# Changing a minibinder against Rho-GTPase-activating protein 8 like

The target was Rho-GTPase-activating protein 8 like from leotiomyceta, possibly a single domain of it.

Target sequence: MPGFAESFWSTDYAAGLGVLFGKLQQGVLENRQILTIARMRAEAEDLYGTRLSDIAPASDRIQGGFASDDGATVRKAYDGVRIEMEDAARSHKKIAQSIRDLVVNPFTRWCDAHESRIQDSQDDLQTRIKAHDRQAELAKKLRSNYFNKCRLVEDIEEENKLAFQDPETSPNAVTASNIPEIKSINPNR

Starting minibinder: MSRFLFDSFFTSQLTQLEFVMLLFKILIKLTDDPEEKEILEEAYEEIYEFYRELPREFERRNS

Predicted complex (target, then binder):
Amino acid sequence: MPGFAESFWSTDYAAGLGVLFGKLQQGVLENRQILTIARMRAEAEDLYGTRLSDIAPASDRIQGGFASDDGATVRKAYDGVRIEMEDAARSHKKIAQSIRDLVVNPFTRWCDAHESRIQDSQDDLQTRIKAHDRQAELAKKLRSNYFNKCRLVEDIEEENKLAFQDPETSPNAVTASNIPEIKSINPNR
Amino acid sequence: MSRFLFDSFFTSQLTQLEFVMLLFKILIKLTDDPEEKEILEEAYEEIYEFYRELPREFERRNS
């Protein structure tokens, strides 16, 4: 007598399944927290970059300043500060885009699929074997994508070390200390 | 049945860690202060070691 269905509905099996579904739902909440942090960090970086990029134009609206004073000893320093702020602005906006492209967008897609599969598992016990196979396959693909993205980041960091140490590439180059190269860690490069 | 849900939970934990580590790598790249960069790098290394141990812990419990 007891068949698979009867054993599955036992109090011991039901309690164990309840714990596992609870852990899966807790993971859903944790993923939402991670996404909130990543999304809001990208928004903050984007805003900061935008505010930095507004500084030089605002200063330039003053007529007759350093543009009219070829002899000013401070003029080179003023020009250098403008260039540094523009470089910083570009770097922060590039970081914002990297967080969106590499973390927020793909993790949101994975989280939405994950939540759907939890619901499907609750609705249909006969498909659990097939859901297991799909989850294992998705994990393999995601691990491969992670390693590819990390390799791209490491390659860009090594290129930036060489470019930063090269006198011809100047410490003020966009690639020297900020994160313009994180957009290039796209796993499809 | 419980094995399939456990595997789904294990997969979700690995995926969560992978995205957190990627976020940390991006933030480490952004940070200019050497002290803050070191703190982030130490946290990343701790997360990475935990990520490496999860598959081994899963295999150990299944053997």

All structures and all shifts in binding described here were computed, and none was checked by experiment.

## Round 1: L23Y

With L23Y in place, the starting design was predicted to be outperformed as a binder. In the binder's first helix, L23 had packed against the target's A38 and I99. Tyrosine kept those contacts and also reached the target's R41. The pose shifted, and the binder's S12 slipped away from the target's W110 and H114.

An aromatic ring can cover nonpolar side chains while lying along an arginine, which may explain why tyrosine suited this spot. The variant became the current lead.

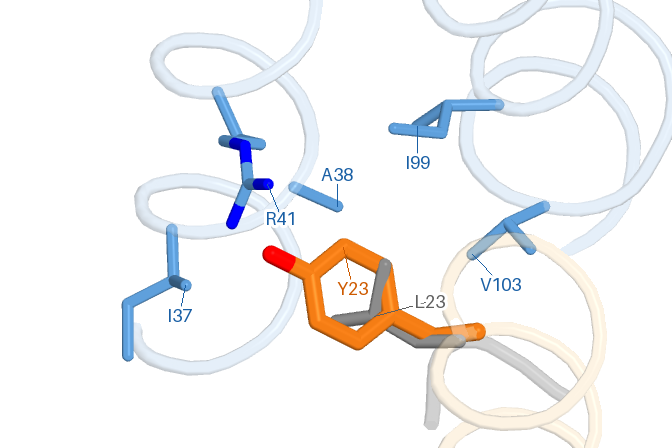
L23Y near the target's A38, R41 and I99, with the old side chain in gray, the new one in orange and target residues in blue. In every panel, a dashed line is a polar contact in that particular model; some don't hold up in repeat predictions, and the text doesn't count them.

## Round 2: T11K

It would seem from the prediction that T11K left affinity much lower. T11, in the binder's first helix, had made no steady contact with the target, and the lysine variant could not be placed on the target with confidence.

Lysine is long and positively charged where threonine is short and neutral, but the contacts offered no explanation for so large a drop. The current lead kept T11.

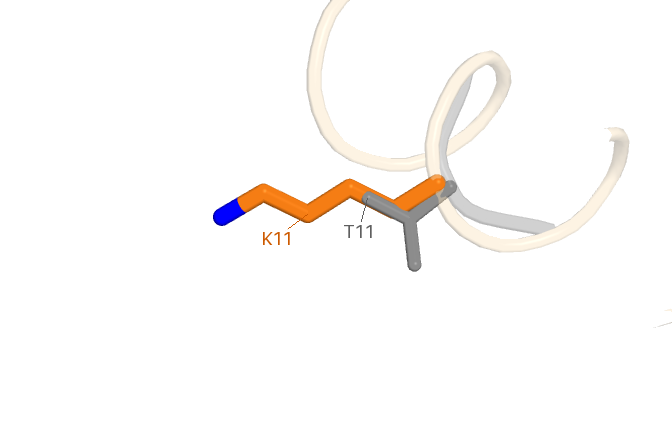
T11K laid onto the earlier design's pose, with no target residue close enough to be drawn.

## Round 3: Q16L

Q16L yielded a binder predicted to be about equivalent to the current lead. Midway along the first helix, Q16 had hydrogen-bonded to the target's E30 and N31 and packed against I34. Leucine gave up the hydrogen bonds, stayed on I34 and added the target's F107. The binder's S12 also regained contact with the target's H114.

This position lay between polar and nonpolar parts of the target, so extra hydrophobic packing may have paid for the lost bonds. Q16 stayed.

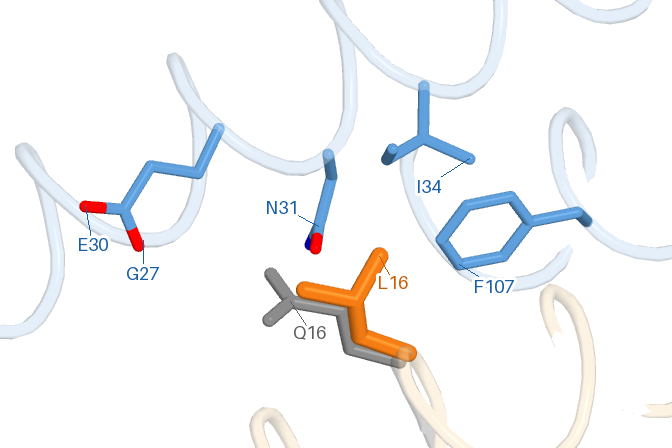
Q16L beside the target's E30, N31, I34 and F107.

## Round 4: L27Q

L27Q: a far worse binder, according to the prediction. L27, toward the end of the first helix, had rested against the target's R41. With glutamine there, no reliable binding pose emerged.

Although arginine ends in a charge, its stalk is a hydrocarbon chain that a leucine can pack against. A polar amide may have been a poor substitute for that nonpolar surface, though without a pose this remained a guess. The change was dropped.

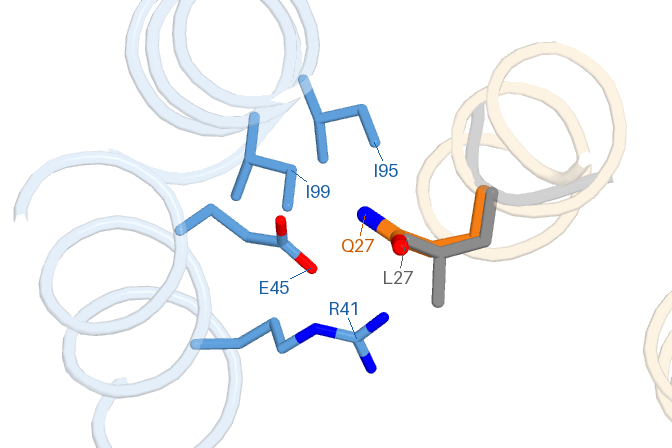
L27Q laid onto the earlier design's pose, near the target's R41, E45, I95 and I99.

## Round 5: S2I

The S2I variant probably bound the target better, going by the prediction. At the start of the binder's first helix, S2 had only grazed the target's L20. Isoleucine settled against Y13, L17 and L20 on the target.

Those residues form a hydrophobic patch, and a larger, branched side chain plausibly fitted it better than a small serine. S2I joined L23Y in the current lead.

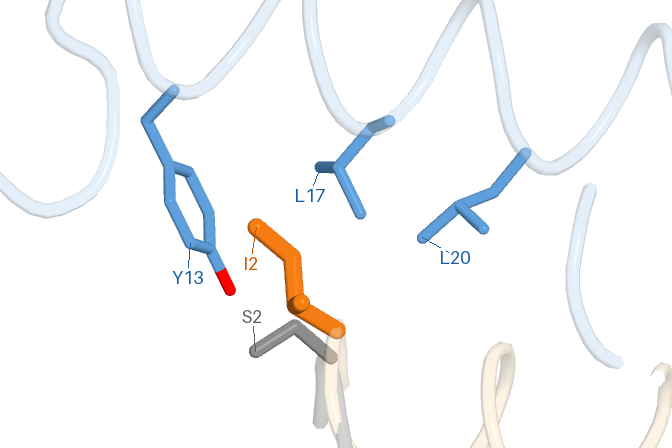
S2I next to the target's Y13, L17 and L20.

## Round 6: L22P and I26L

When L22P and I26L were introduced together, predicted binding weakened sharply. Both positions sat in the first helix. L22 had packed on the target's L102 and V103, and proline kept only V103. I26 had packed on the target's S98, I99 and L102, and leucine kept only S98 and I99. New contacts formed from the binder's I2, F6 and Y23 to the target's F8, F4 and I37, respectively.

Proline cannot donate the backbone hydrogen bond that a helix needs, making it the natural suspect. However, both positions lost hold of the target's L102 and neither change was tested alone, so the blame could not be divided. Both were discarded.

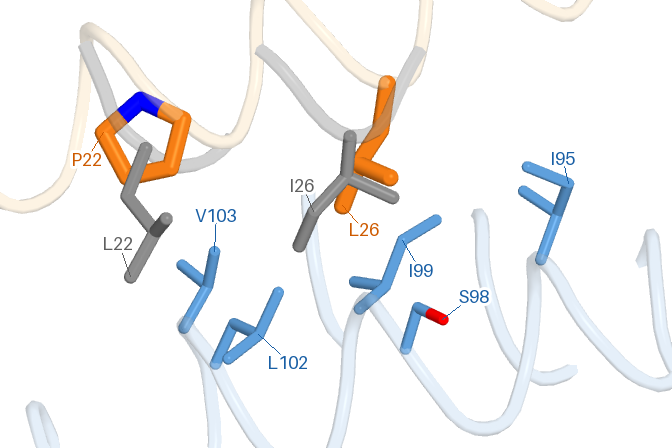
L22P and I26L facing the target's S98, I99, L102 and V103.

## Round 7: F9Y and L27I

With F9Y and L27I, the current lead was matched in predicted binding. In the first helix, Y9 lay against the target's K23 as F9 had, and I27 took over L27's contact with the target's R41. The binder's M1 also picked up the target's L17, and its I26 picked up I95.

Both changes were conservative: position 9 remained aromatic and position 27 remained hydrophobic, which probably preserved the fit. Neither was kept.

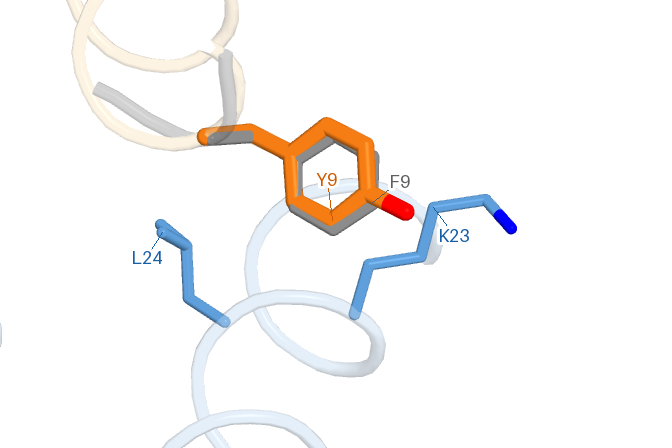
F9Y alongside the target's K23 and L24.

## Round 8: S12N and L40Y

S12N and L40Y together appeared to leave predicted affinity higher. In the first helix, S12 had been only just in touch with the target's W110 and H114. Asparagine packed against both and hydrogen-bonded to the target's N31. In the binder's second helix, L40 had made no steady contact, whereas tyrosine formed a hydrogen bond to the target's R41. The binder's T15 also gained contact with the target's F107.

Each new side chain carried a polar group farther from the backbone, apparently far enough to find a partner. Either or both could have produced the gain, and they entered the current lead as a pair.

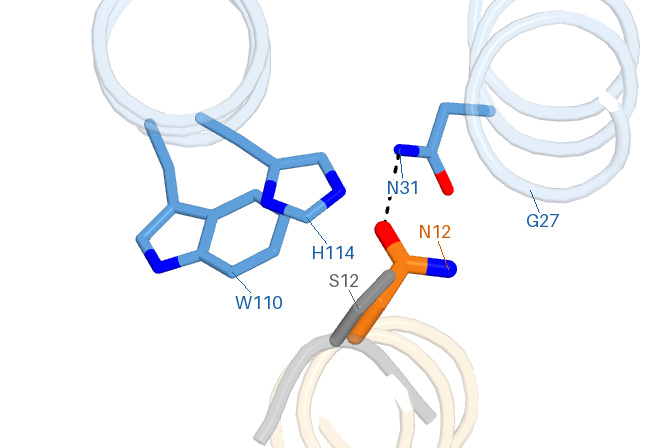
S12N among the target's G27, N31, W110 and H114.

## Round 9: T15Y

Applied to this binder, T15Y gave a design expected to bind about as well as the current lead. T15, in the first helix, had packed on the target's F107 and W110, and tyrosine held only W110. That tryptophan also gained packing from the binder's T11 and a hydrogen bond from its N12.

The large ring seemed to redistribute contacts around the target's aromatic residues without improving the overall fit. T15 was retained.

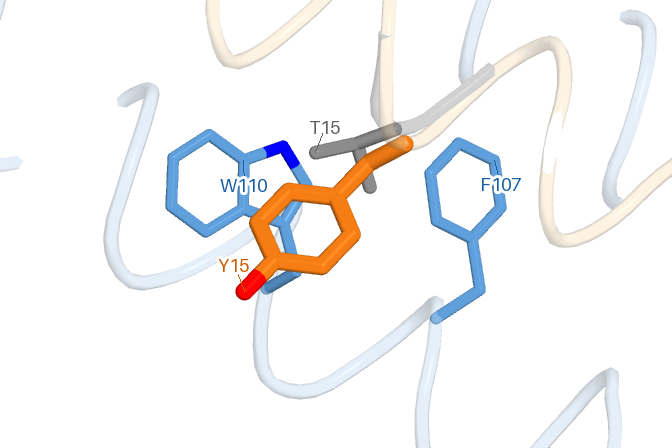
T15Y by the target's F107 and W110.

## Round 10: L5V and L22M

L5V with L22M: no real change in predicted binding. In the first helix, V5 kept L5's contacts with the target's L20, F21 and L24, while M22 kept L22's contacts with L102 and V103. The binder's M1 left the target's D124 and L125 for F21, and the binder's F4 and S8 came to rest on the target's S121 and L24, respectively.

Both sites are hydrophobic, and they appeared to accept nonpolar side chains of somewhat different shape. The current lead kept its leucines.

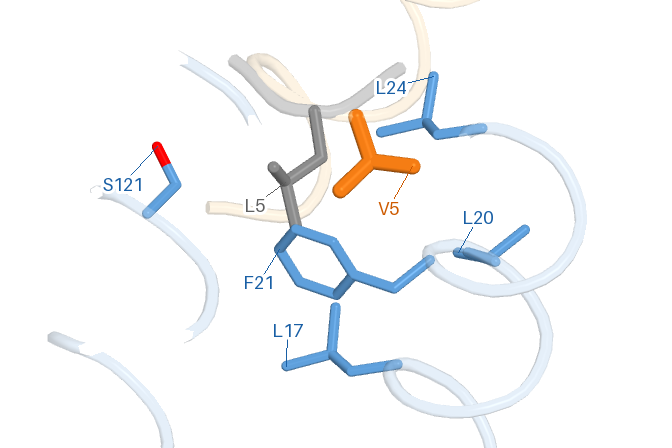
L5V against the target's L20, F21 and L24.

## Round 11: Q16Y

The Q16Y variant probably bound worse, as modelled. Like leucine before it, tyrosine gave up Q16's hydrogen bonds to the target's E30 and N31 and packed on I34 and F107. This time, the binder's T15 also lost its contact with the target's F107.

The missing bonds alone were an unlikely explanation, since Q16L had lost them without a penalty. More plausibly, the bulky ring crowded the site and disturbed the neighboring packing. Q16 stayed again.

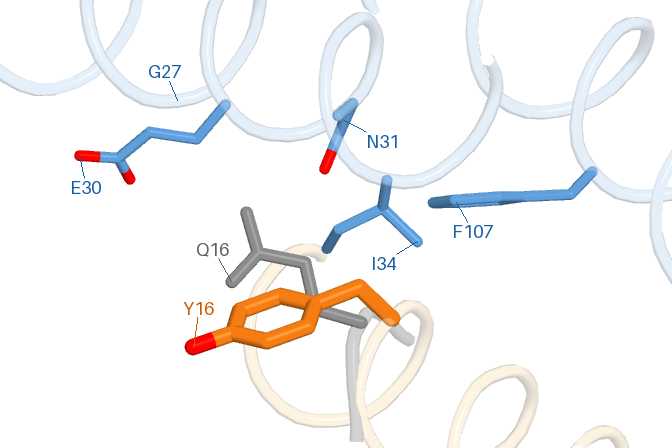
Q16Y near the target's E30, N31, I34 and F107.

## Round 12: L27Y

Once L27Y was introduced, predicted binding stayed about the same. L27 had packed only on the target's R41. Tyrosine packed on R41, E45, I95 and I99, and hydrogen-bonded to R41 and E45. Meanwhile, the binder's Y40 lost its own bond to R41, and its V20 lost contact with the target's I34.

The local gains may have been offset by those losses. Leucine, isoleucine and tyrosine all offer a sizable nonpolar surface, which could be why they were tolerated here and glutamine was not. L27 remained.

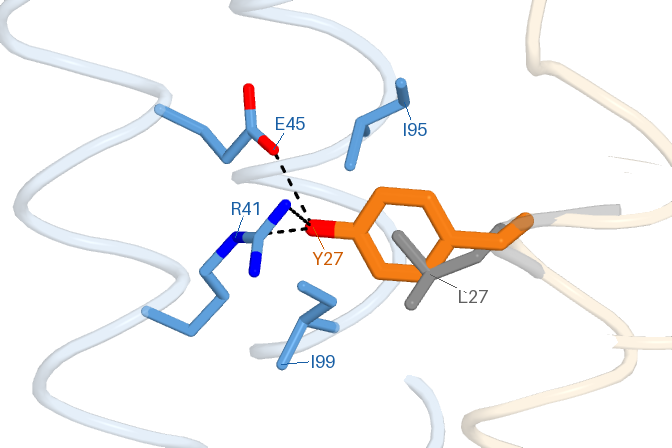
L27Y with the target's R41, E45, I95 and I99.

## Round 13: I2V

I2V seemed to leave predicted affinity where it was. In the current lead, I2 packed against the target's Y13 and L17, and the shorter valine reached only Y13.

Valine retained a branched, hydrophobic shape, and the contact with L17 was apparently dispensable. The current lead kept I2.

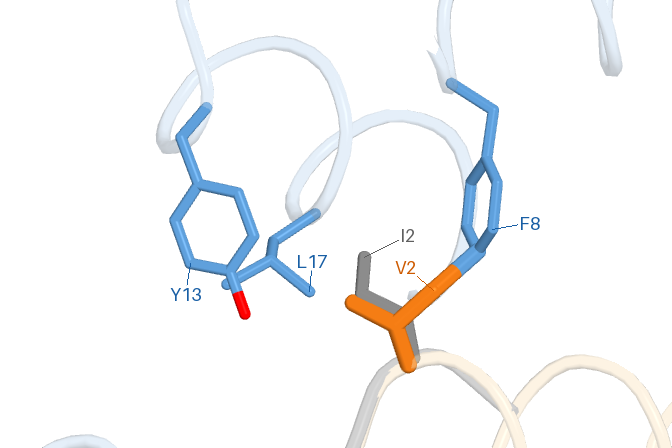
I2V close to the target's F8, Y13 and L17.

## Round 14: F9D

F9D produced a binder computed to be on a par with the current lead. F9 had lain against the target's K23. Aspartate kept that contact and added a salt bridge to the lysine.

A lysine can be met either by a ring along its stalk or by an acid at its tip. Charged groups must give up some of their water to pair, which may be why the salt bridge brought no net benefit. F9 stayed.

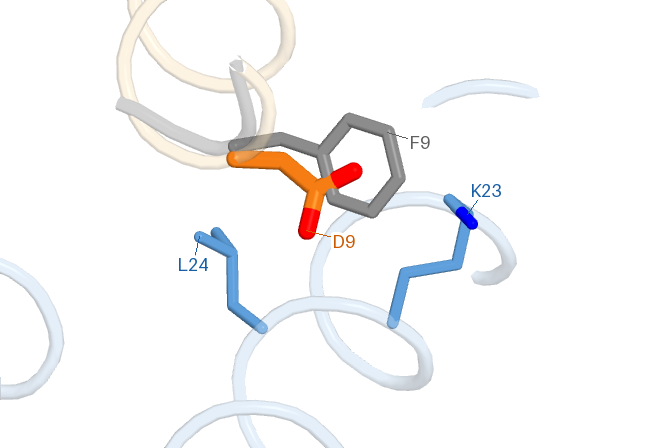
F9D beside the target's K23 and L24.

## Round 15: F9V and Y40L

F9V with Y40L: about the same predicted binding. V9 packed on the target's K23, as F9 had, and also on L24. Returning to leucine at binder position 40 removed the hydrogen bond to the target's R41 and left no steady contact there.

This suggested that the Y40 bond was not essential. It did not settle the credit for round 8, because V9 could have masked a loss. Neither change was adopted.

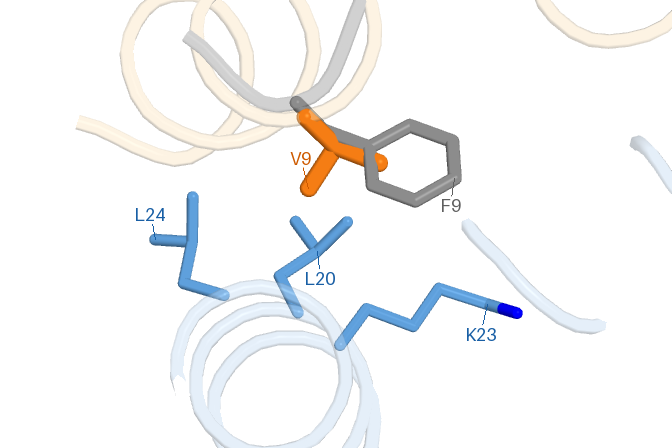
F9V near the target's L20, K23 and L24.

## Round 16: I2T

The I2T variant was predicted to bind about equally well. Where I2 had packed on the target's Y13 and L17, threonine only brushed Y13, L17 and L20. Farther along the helix, the binder's L30 gained a backbone hydrogen bond with the target's S91.

This complicated the reading of round 5, since threonine touched the patch as lightly as serine had, yet matched isoleucine. Isoleucine, valine and threonine all branch next to the backbone, so shape may have mattered, but the contacts did not fully explain the pattern. I2 was kept.

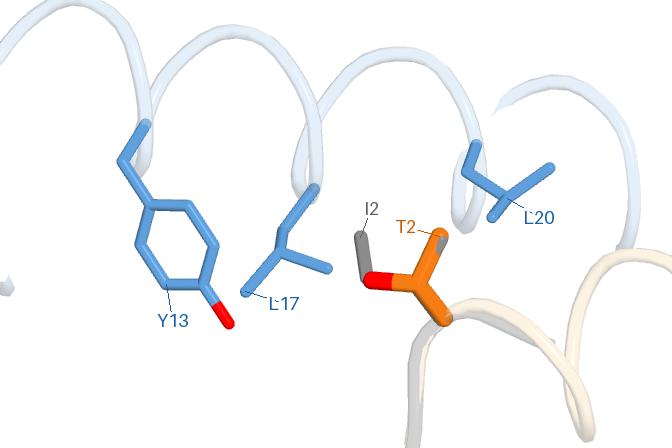
I2T next to the target's Y13, L17 and L20.

## The resulting design

The best design overall came from round 8 and carried S2I, S12N, L23Y and L40Y. It was predicted to bind far better than the starting design, and its interface was modelled with confidence.

Final sequence: MIRFLFDSFFTNQLTQLEFVMLYFKILIKLTDDPEEKEIYEEAYEEIYEFYRELPREFERRNS

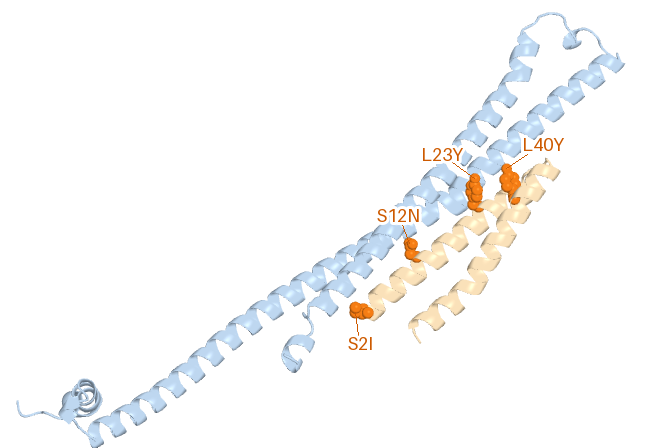
The whole final complex, with the target in pale blue, the binder in pale orange and the side chains that differ from the start as orange spheres.

## What this target wants from a binder

The predictions favored a long, largely hydrophobic binder helix laid against the target's helices. At one end, they favored a branched residue at binder position 2, near the target's Y13 and L17, and a nonpolar one at position 5, on L20, F21 and L24. Binder position 9, by the target's K23, accepted aromatic, aliphatic and acidic side chains.

In the middle, the favored design paired the binder's N12 and Q16 with the target's N31, with Q16 also bonding to E30, though leucine served equally well at 16. The binder's T15 and F19 covered the target's aromatic surface around F107, and V20 rested on I34.

Farther along, the predictions favored hydrophobic residues at binder positions 22 and 26, against the target's I99, L102 and V103. They favored tyrosine at 23, spanning the target's A38, R41 and I99, and a substantial nonpolar surface at 27, against R41. The binder's Y40 helped only as part of a pair with N12 and may be optional.

The predictions disfavored lysine at binder position 11, tyrosine at 16, glutamine at 27, and proline at 22 combined with leucine at 26. Extra hydrogen bonds or a salt bridge did not by themselves guarantee better predicted binding.